The target is a type II toxin-antitoxin system VapC family toxin from Sphaerotilaceae.

Target sequence: MNVLTLDASAAAAWLLPDEASDAADLLYQQVLGQQTRLQAPGLWSWEVGNLLRMAARRGRLSDADCTQAIAQLGRAQVQLEGPPDEARMQTTLTLARQAVLTYYDASYLEQALRTGTGLATKDSALRQAALRAGVPCIPL

Starting minibinder sequence: SIKEIIKITKKALKSAKYMLKNGYDKKAFKKLKEDAKKLKESGNPYATLLYEVVPNGRLDNSDISPEERKLMLEFLIEIIEDLLKEKEEELKQ

Here is the predicted structure of the unmutated complex.
Amino acid sequence: MNVLTLDASAAAAWLLPDEASDAADLLYQQVLGQQTRLQAPGLWSWEVGNLLRMAARRGRLSDADCTQAIAQLGRAQVQLEGPPDEARMQTTLTLARQAVLTYYDASYLEQALRTGTGLATKDSALRQAALRAGVPCIPL
Amino acid sequence: SIKEIIKITKKALKSAKYMLKNGYDKKAFKKLKEDAKKLKESGNPYATLLYEVVPNGRLDNSDISPEERKLMLEFLIEIIEDLLKEKEEELKQ
């Protein structure tokens, strides 16, 4: 079983028609087929919710599209990690500084590092930080 | 102790810098892993991060390019140097 840590930008490739790609579709099919399992910090659900809200405000999705997008995410069964304890917060802050990332982006990289997974992200800063840390990024 | 952490951190730095200059070396990598494991017992966030990156960062993967290995080693060295700087400043207090 392949396990990947996923950020909100990777989910956007499934939910927003103008961000779709063959690689993102392949990942989604691998997840539905249970060949790949996805994990993320609990933060991910908040970021995806905000992503959908902003897309609706900009006319990229209808309200009905947002409802269907949430259902589509539910089928992926992303396993969410509980909130960090103090020690993990301090490690994540240290990583954010060392890798020149926001705290939110660092939380995705920290989980991938700690659990030994690859990372699914379209964010260029996060991909560069992952490269430096030796975390493989899947194509999206 | 702070002095012991500094000693081990300096050894880790030597191993990482050796590999940056000379390329991947199995003995240096093994020493770096051992030192990172000892350092993580301190609970220090830099030490925890080092321990996450060294065994999981694929530094010993034969498929990575010399350029990618250099980037990884430079990142490790930055972490180790910041740990060392922090502990040397603590010792002065």

All structures here are computer models, and every effect on binding is predicted from them rather than measured.

The first step mutates the binder's Glu68 to Lys, and predicted affinity is retained from the starting design, which remains the template. Both side chains rest against target Leu131 from helix 4. The contact probably uses their hydrocarbon stems, so reversing the charge at the tip matters little.

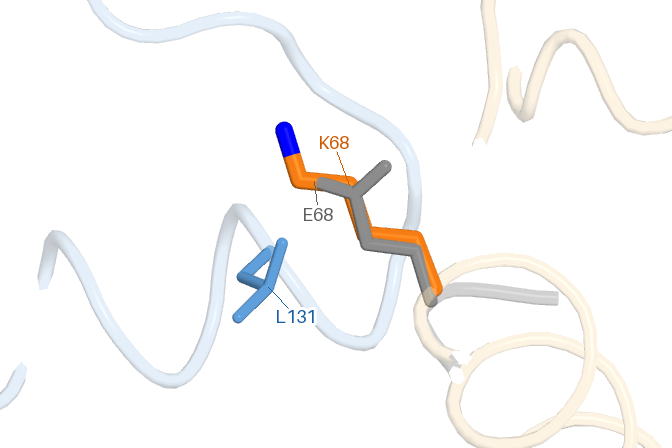
Glu68 to Lys beside target Leu131, with the old side chain gray, the new one orange and the target blue. Dashes in these pictures mark polar contacts in a single prediction; the discussion ignores those that don't recur across predictions.

The next change combines Arg58 to Asn, Glu68 to Pro, Leu71 to Phe and Phe75 to Ala. The predicted hold on the target is far looser. No reliable pose emerges, so only the old contacts offer clues. Binder Phe75 lies against target Gln98, Ala99, Arg132 and Ala133, a patch too wide for alanine to cover, and proline could disturb helix 4. Neither cause is isolated.

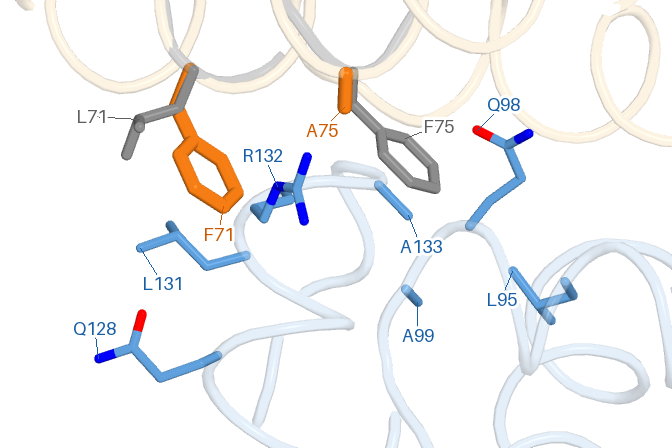
Phe75 to Ala and Leu71 to Phe, overlaid on the template's pose near target Gln98, Ala99, Leu131 and Arg132.

Mutating Pro45 to Asn, Val53 to Trp and Met72 to Val leaves the modelled hold looser than the template's. Trp53, in helix 3, keeps target Leu113, reaches Leu95 and hydrogen bonds to the Ala133 backbone. Asn45 adds target Thr94, while Val72 shifts from target Gly134 to Ala133. However, binder Phe75 loses target Ala133 and binder Glu68 loses Leu131, so the new contacts may come at the expense of better ones.

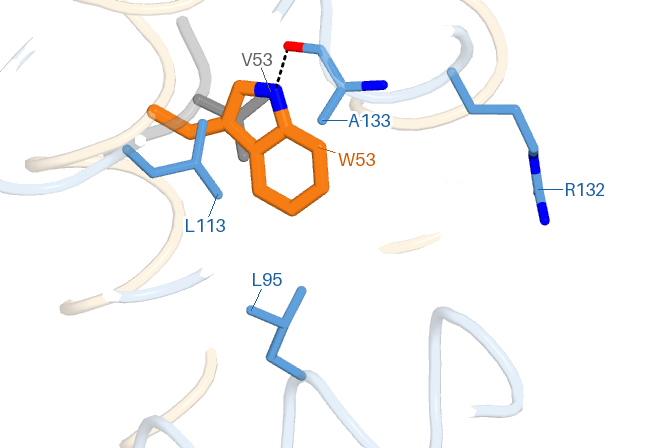
Val53 to Trp among target Leu95, Leu113, Arg132 and Ala133.

Under Leu49 to Trp, Gly57 to Leu, Leu71 to Tyr and Glu78 to Ala, predicted binding is much worse. The binder cannot be placed with confidence. In the template, Leu49 sits on target Thr94 and Leu95, where tryptophan may not fit, and Glu78 forms a salt bridge with target Arg132 that alanine cannot make. Added bulk at 57 and 71 could also contribute.

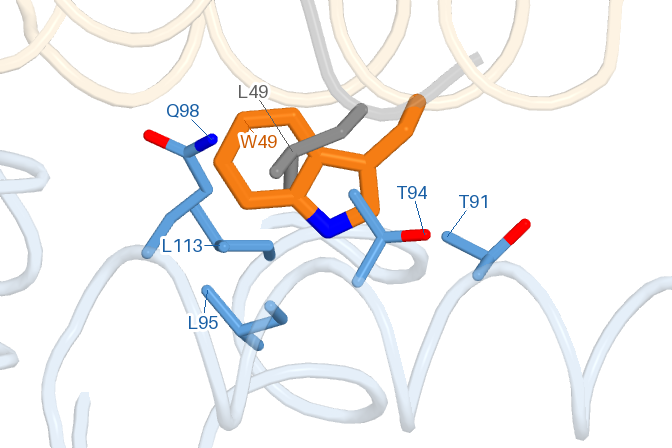
Leu49 to Trp, overlaid on the template's pose near target Thr91, Thr94 and Leu95.

With Phe75 to Arg alone, computed affinity is greatly diminished versus the template. No dependable pose is found. The flat, nonpolar ring had covered target Ala99 and Ala133 and lain against Gln98 and Arg132. Arginine would bring a charge onto that patch, next to the target's own positive Arg132, which plausibly explains the loss.

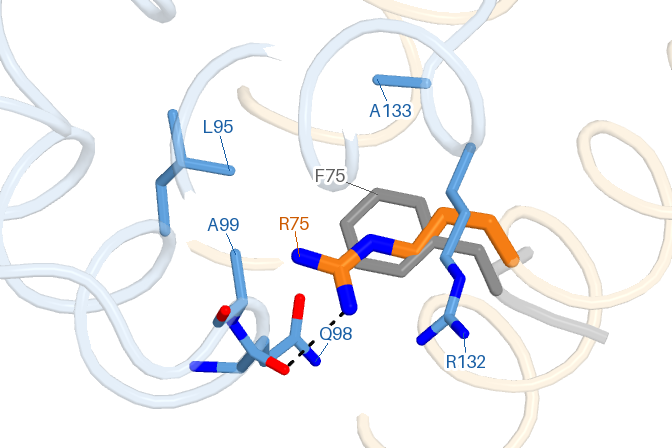
Phe75 to Arg with target Gln98, Ala99, Arg132 and Ala133.

The change is now Glu52 to Tyr, in helix 3, and the predicted hold is tighter. Glutamate touched target Arg114 but also sat near the like charge of target Glu110. Tyrosine keeps Arg114 and adds target Leu113, so it probably both relieves repulsion and covers nonpolar surface. This design becomes the template.

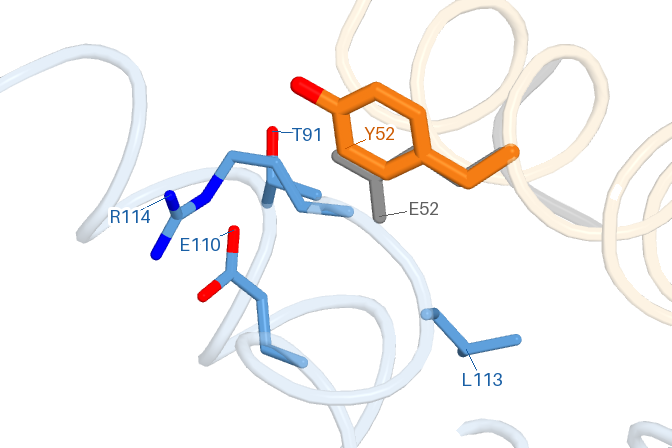
Glu52 to Tyr beside target Glu110, Leu113 and Arg114.

Tyr46 to Asn leaves the expected hold about as it was. The helix 3 tyrosine lay against target Thr94 and Gln98 and hydrogen bonded to Arg97, whereas asparagine only hydrogen bonds to Gln98. The salt bridge from binder Glu78 to target Arg132 also disappears. These contacts seem dispensable here, but the template keeps Tyr46.

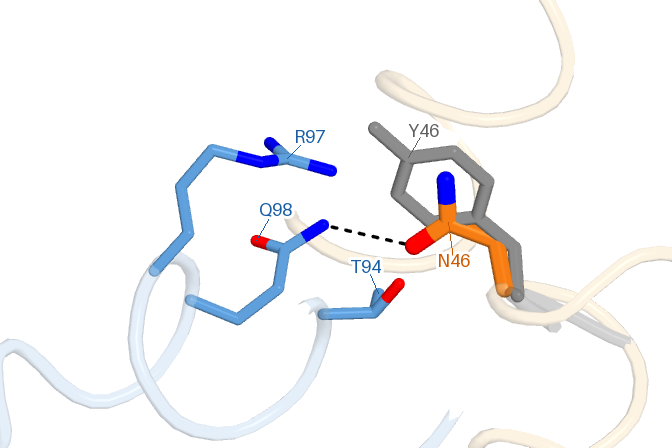
Tyr46 to Asn beside target Thr94, Arg97 and Gln98.

Under Arg58 to Leu, predicted binding is essentially unaffected. This loop arginine hydrogen bonded to the backbone of target Gly134 and touched Pro136. Leucine finds no lasting partner, while binder Leu49 picks up target Gln98. Either the arginine contributes little or that gain offsets its loss.

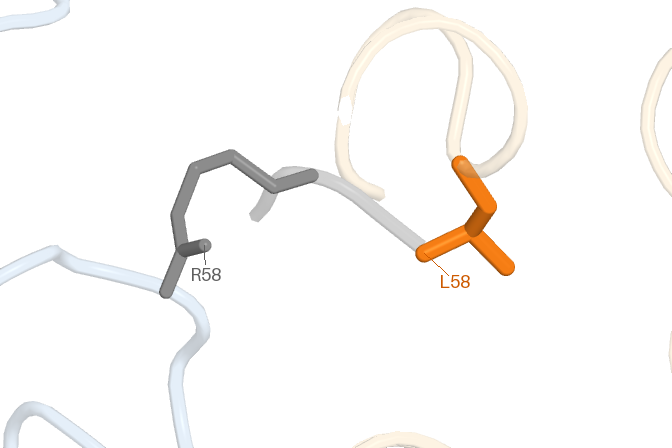
Arg58 to Leu, with the old binder overlaid on the new pose and no target residue near enough to draw.

With Phe75 to Tyr, predicted affinity is diminished versus the template. The ring still meets target Arg132 and Ala133 but leaves Gln98 and Ala99. Binder Ile79 also loses Gln98, although binder Asn56 gains target Leu113. Only a hydroxyl has been added, which suggests a close-fitting site with little tolerance for a polar tip.

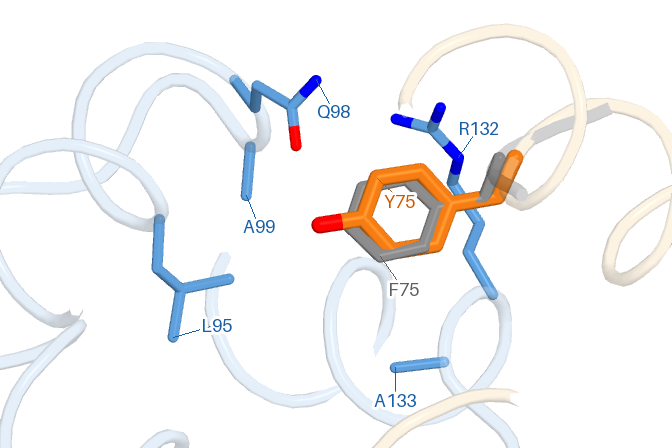
Phe75 to Tyr with target Gln98, Ala99, Arg132 and Ala133.

The next step pairs Val53 to Ala with Arg58 to Phe, and the modelled hold is neither appreciably tighter nor looser. Alanine only grazes target Leu113 and Ala133, on which valine rested. Phe58 gives up the arginine's contacts, and binder Asn56 gains target Gly134. Neither original side chain looks essential, though the template keeps both.

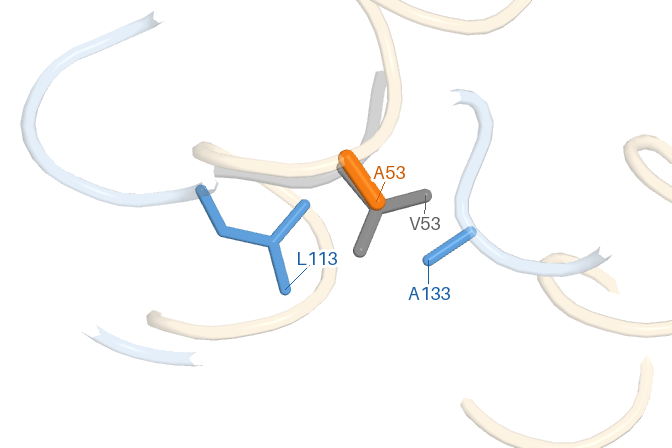
Val53 to Ala beside target Leu113 and Ala133.

Together, Tyr46 to Asn, Glu68 to Asp and Asp82 to Ser leave the predicted hold tighter. Asn46 and Ser82 both hydrogen bond to target Gln98, as Asp82 did, and Asp68 stays on target Leu131. Binder Leu49 gains Gln98 and binder Asn56 settles against target Leu113, while Arg58 loses its bond to target Gly134. Asn46 was neutral alone, so the benefit probably involves the shorter helix 4 side chains at 68 and 82, or the combination. All three mutations enter the template.

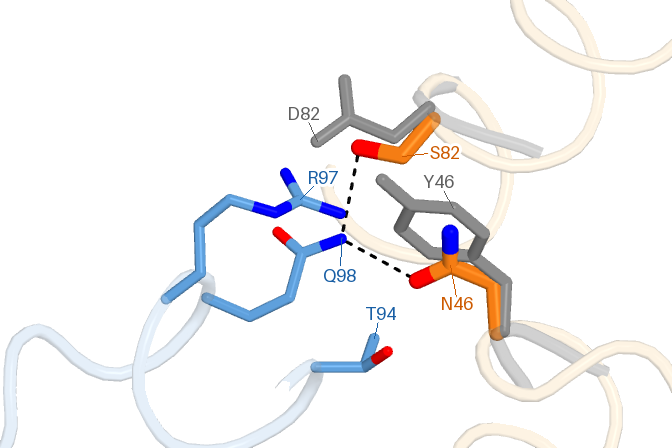
Tyr46 to Asn and Asp82 to Ser around target Thr94, Arg97 and Gln98.

Under Asn46 to Trp, Tyr52 to Glu, Val53 to Ile and Phe75 to Gly, computed binding is far worse. Trp46 lies on target Thr94 and Gln98, and Ile53 keeps valine's partners. But Glu52 is back near target Glu110, Gly75 leaves the ring's patch almost bare, and binder Ser82 loses its bond to Gln98. The earlier single mutations make positions 52 and 75 the likeliest causes.

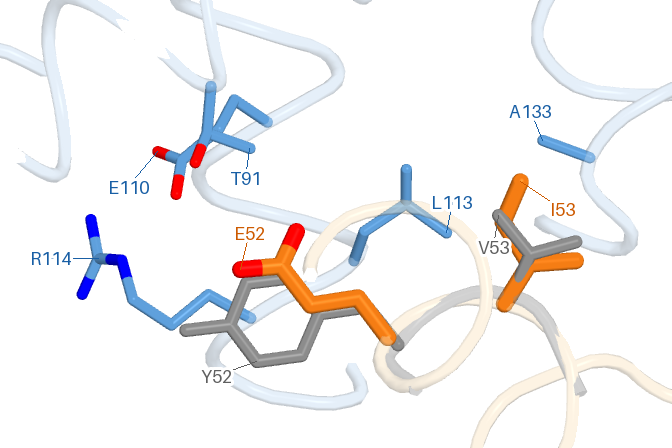
Tyr52 to Glu and Val53 to Ile near target Glu110, Leu113, Arg114 and Ala133.

With Pro45 to Phe and Leu71 to Phe, expected affinity is sharply diminished. Modelling gives no trustworthy pose. In the template, compact Pro45 sits against target Gln90 and Thr94, and Leu71 just brushes target Leu131 and Arg132. A rigid ring at either place might keep the helices from seating, but the two effects cannot be separated.

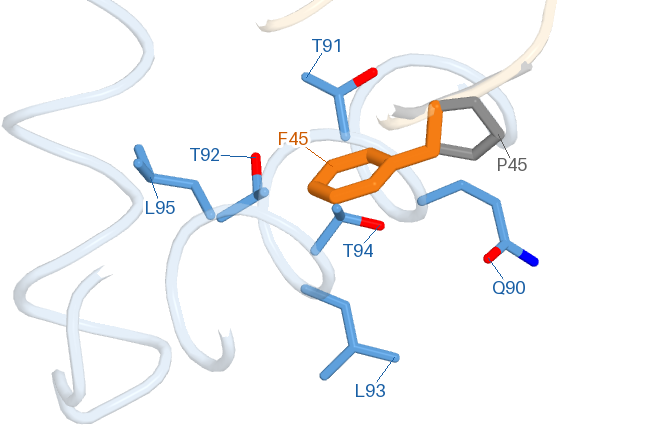
Pro45 to Phe, overlaid on the template's pose near target Gln90, Thr91 and Thr94.

The change here is Pro45 to Tyr, Val53 to Met, Asn56 to Tyr and Met72 to Trp. The predicted hold is far looser, and the binder's placement is uncertain. Pro45 had met target Gln90 and Thr94, Asn56 had hydrogen bonded to the backbone of target Leu113, and Met72 had rested on target Gly134. Every replacement is larger, so crowding is a reasonable guess.

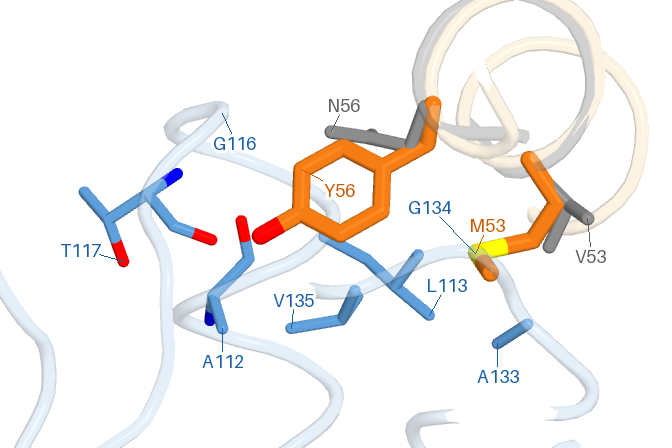
Asn56 to Tyr and Val53 to Met, overlaid on the template's pose near target Leu113, Gly116 and Ala133.

Mutating Tyr24 to Phe, Val53 to Met, Arg58 to Gln and Leu71 to Ile leaves the modelled hold tighter. Met53 keeps target Leu113 and Ala133. Where Arg58 had no stable partner, Gln58 lies against target Gly134 and Pro136, with a backbone-to-backbone hydrogen bond to Gly134. Ile71 now sits firmly on target Leu131 and Arg132, while loop residue 24 stays out of the interface.

Nearby, binder Asn56 trades its packing against target Leu113 for Gly116 and adds a hydrogen bond to the Arg114 backbone, and binder Leu49 moves from target Gln98 to Thr91. The region seems to seat better, though no single mutation can take the credit. All four join the template.

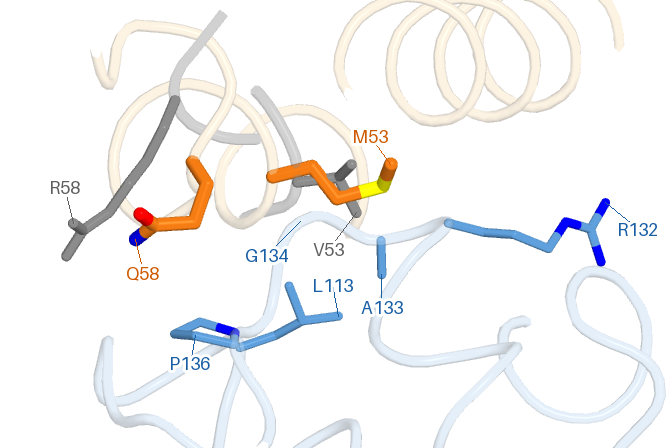
Val53 to Met and Arg58 to Gln with target Leu113, Ala133, Gly134 and Pro136.

Under Gly57 to Lys, Gln58 to Arg, Asp68 to Glu and Ile71 to Glu, predicted binding is worse. Lys57 and Glu68 find no lasting partners, Arg58 keeps only a packing contact with target Gly134, and Glu71 leaves target Leu131 and scarcely reaches Arg132. Binder Asn56 also loses its hydrogen bonds to the target backbone. Glutamate is probably a poor substitute for isoleucine beside Leu131, and replacing glycine may reshape the loop.

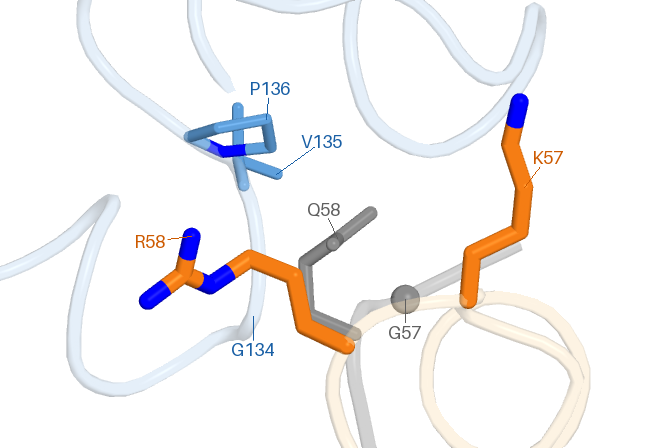
Gln58 to Arg and Gly57 to Lys near target Gly134, Val135 and Pro136.

With Pro55 to Glu and Ile64 to Ala, predicted affinity is improved over the template. Neither position holds a steady contact with the target before or after, and binder Thr48 loses target Thr91, so the contacts do not explain the gain. Removing a proline from helix 3 might steady the fold, but that is conjecture. Both mutations are carried forward.

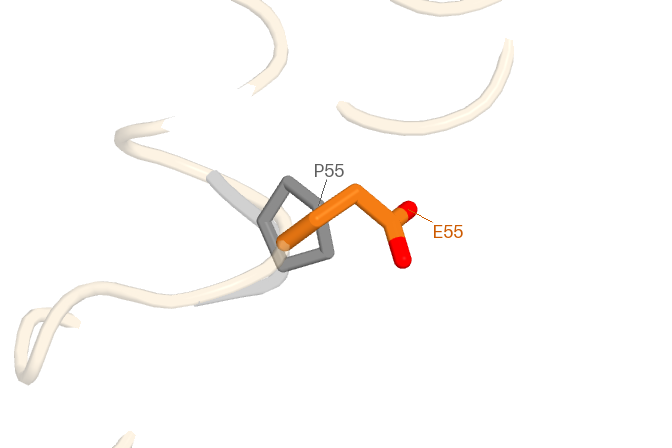
Pro55 to Glu, with no target residue near enough to draw.

The next change is Tyr52 to Trp, Gly57 to Gln, Gln58 to Trp and Asp68 to Met. The computed hold is far looser. Trp52 adds target Thr91 and Glu110, Gln57 hydrogen bonds to the backbones of target Ala112 and Thr117 amid broad new packing, and Met68 keeps target Leu131. Against that, Trp58 all but leaves the target, and binder Ile71 loses Leu131. The contacts do not readily explain so large a drop, and a busier interface need not be a better one.

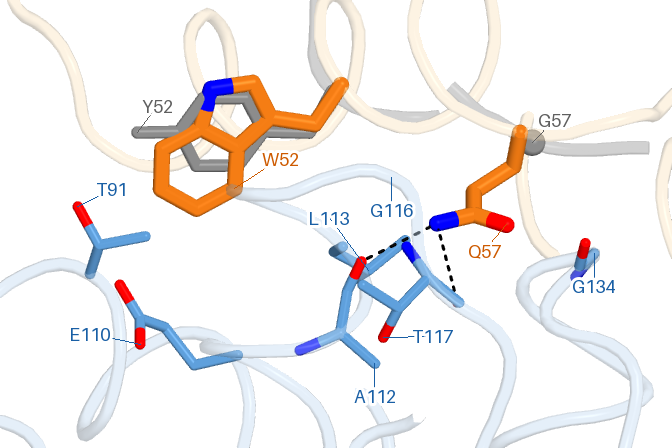
Gly57 to Gln and Tyr52 to Trp among target Glu110, Ala112, Leu113 and Thr117.

The best design overall is the template formed when Pro55 to Glu and Ile64 to Ala are added, and it is predicted to bind far better than the start. It also carries Phe24, Asn46, Tyr52, Met53, Gln58, Asp68, Ile71 and Ser82.

Final sequence: SIKEIIKITKKALKSAKYMLKNGFDKKAFKKLKEDAKKLKESGNPNATLLYYMVENGQLDNSDASPEDRKIMLEFLIEIIESLLKEKEEELKQ

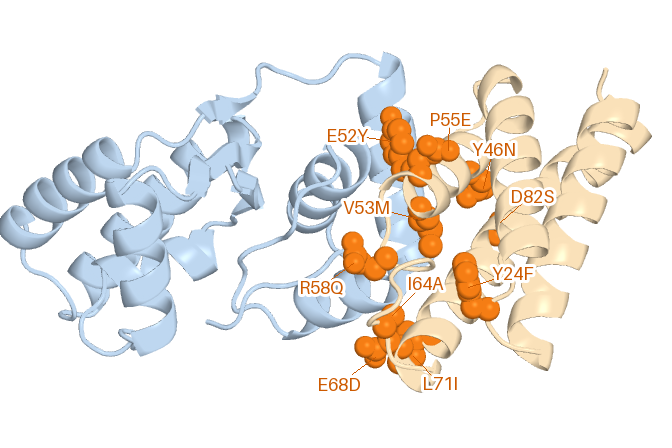
The final complex, with the target pale blue, the binder pale orange and side chains that differ from the start as orange spheres.

For this target, the predictions most clearly favor phenylalanine at binder position 75, against target Gln98, Ala99, Arg132 and Ala133, and tyrosine rather than glutamate at 52, against target Leu113 and Arg114. Single mutations support both.

The rest is inferred from grouped mutations and modelled contacts. The favored binder has compact proline at 45 and aliphatic side chains at 49, 53 and 71, facing target Leu95, Leu113 and Leu131 respectively. Small, neutral polar residues at 46 and 82 hydrogen bond to target Gln98, while binder Asn56 and Gln58 engage the target's backbone and Glu78 pairs with target Arg132. Positions 46, 58 and 68 each tolerate some variation.

The predictions disfavor a charged, hydroxyl-bearing or tiny residue at 75 and a negative charge near target Glu110. Less certainly, they argue against a charge at 71, replacing Gly57, and crowding large rings into positions 45, 49, 56 and 71.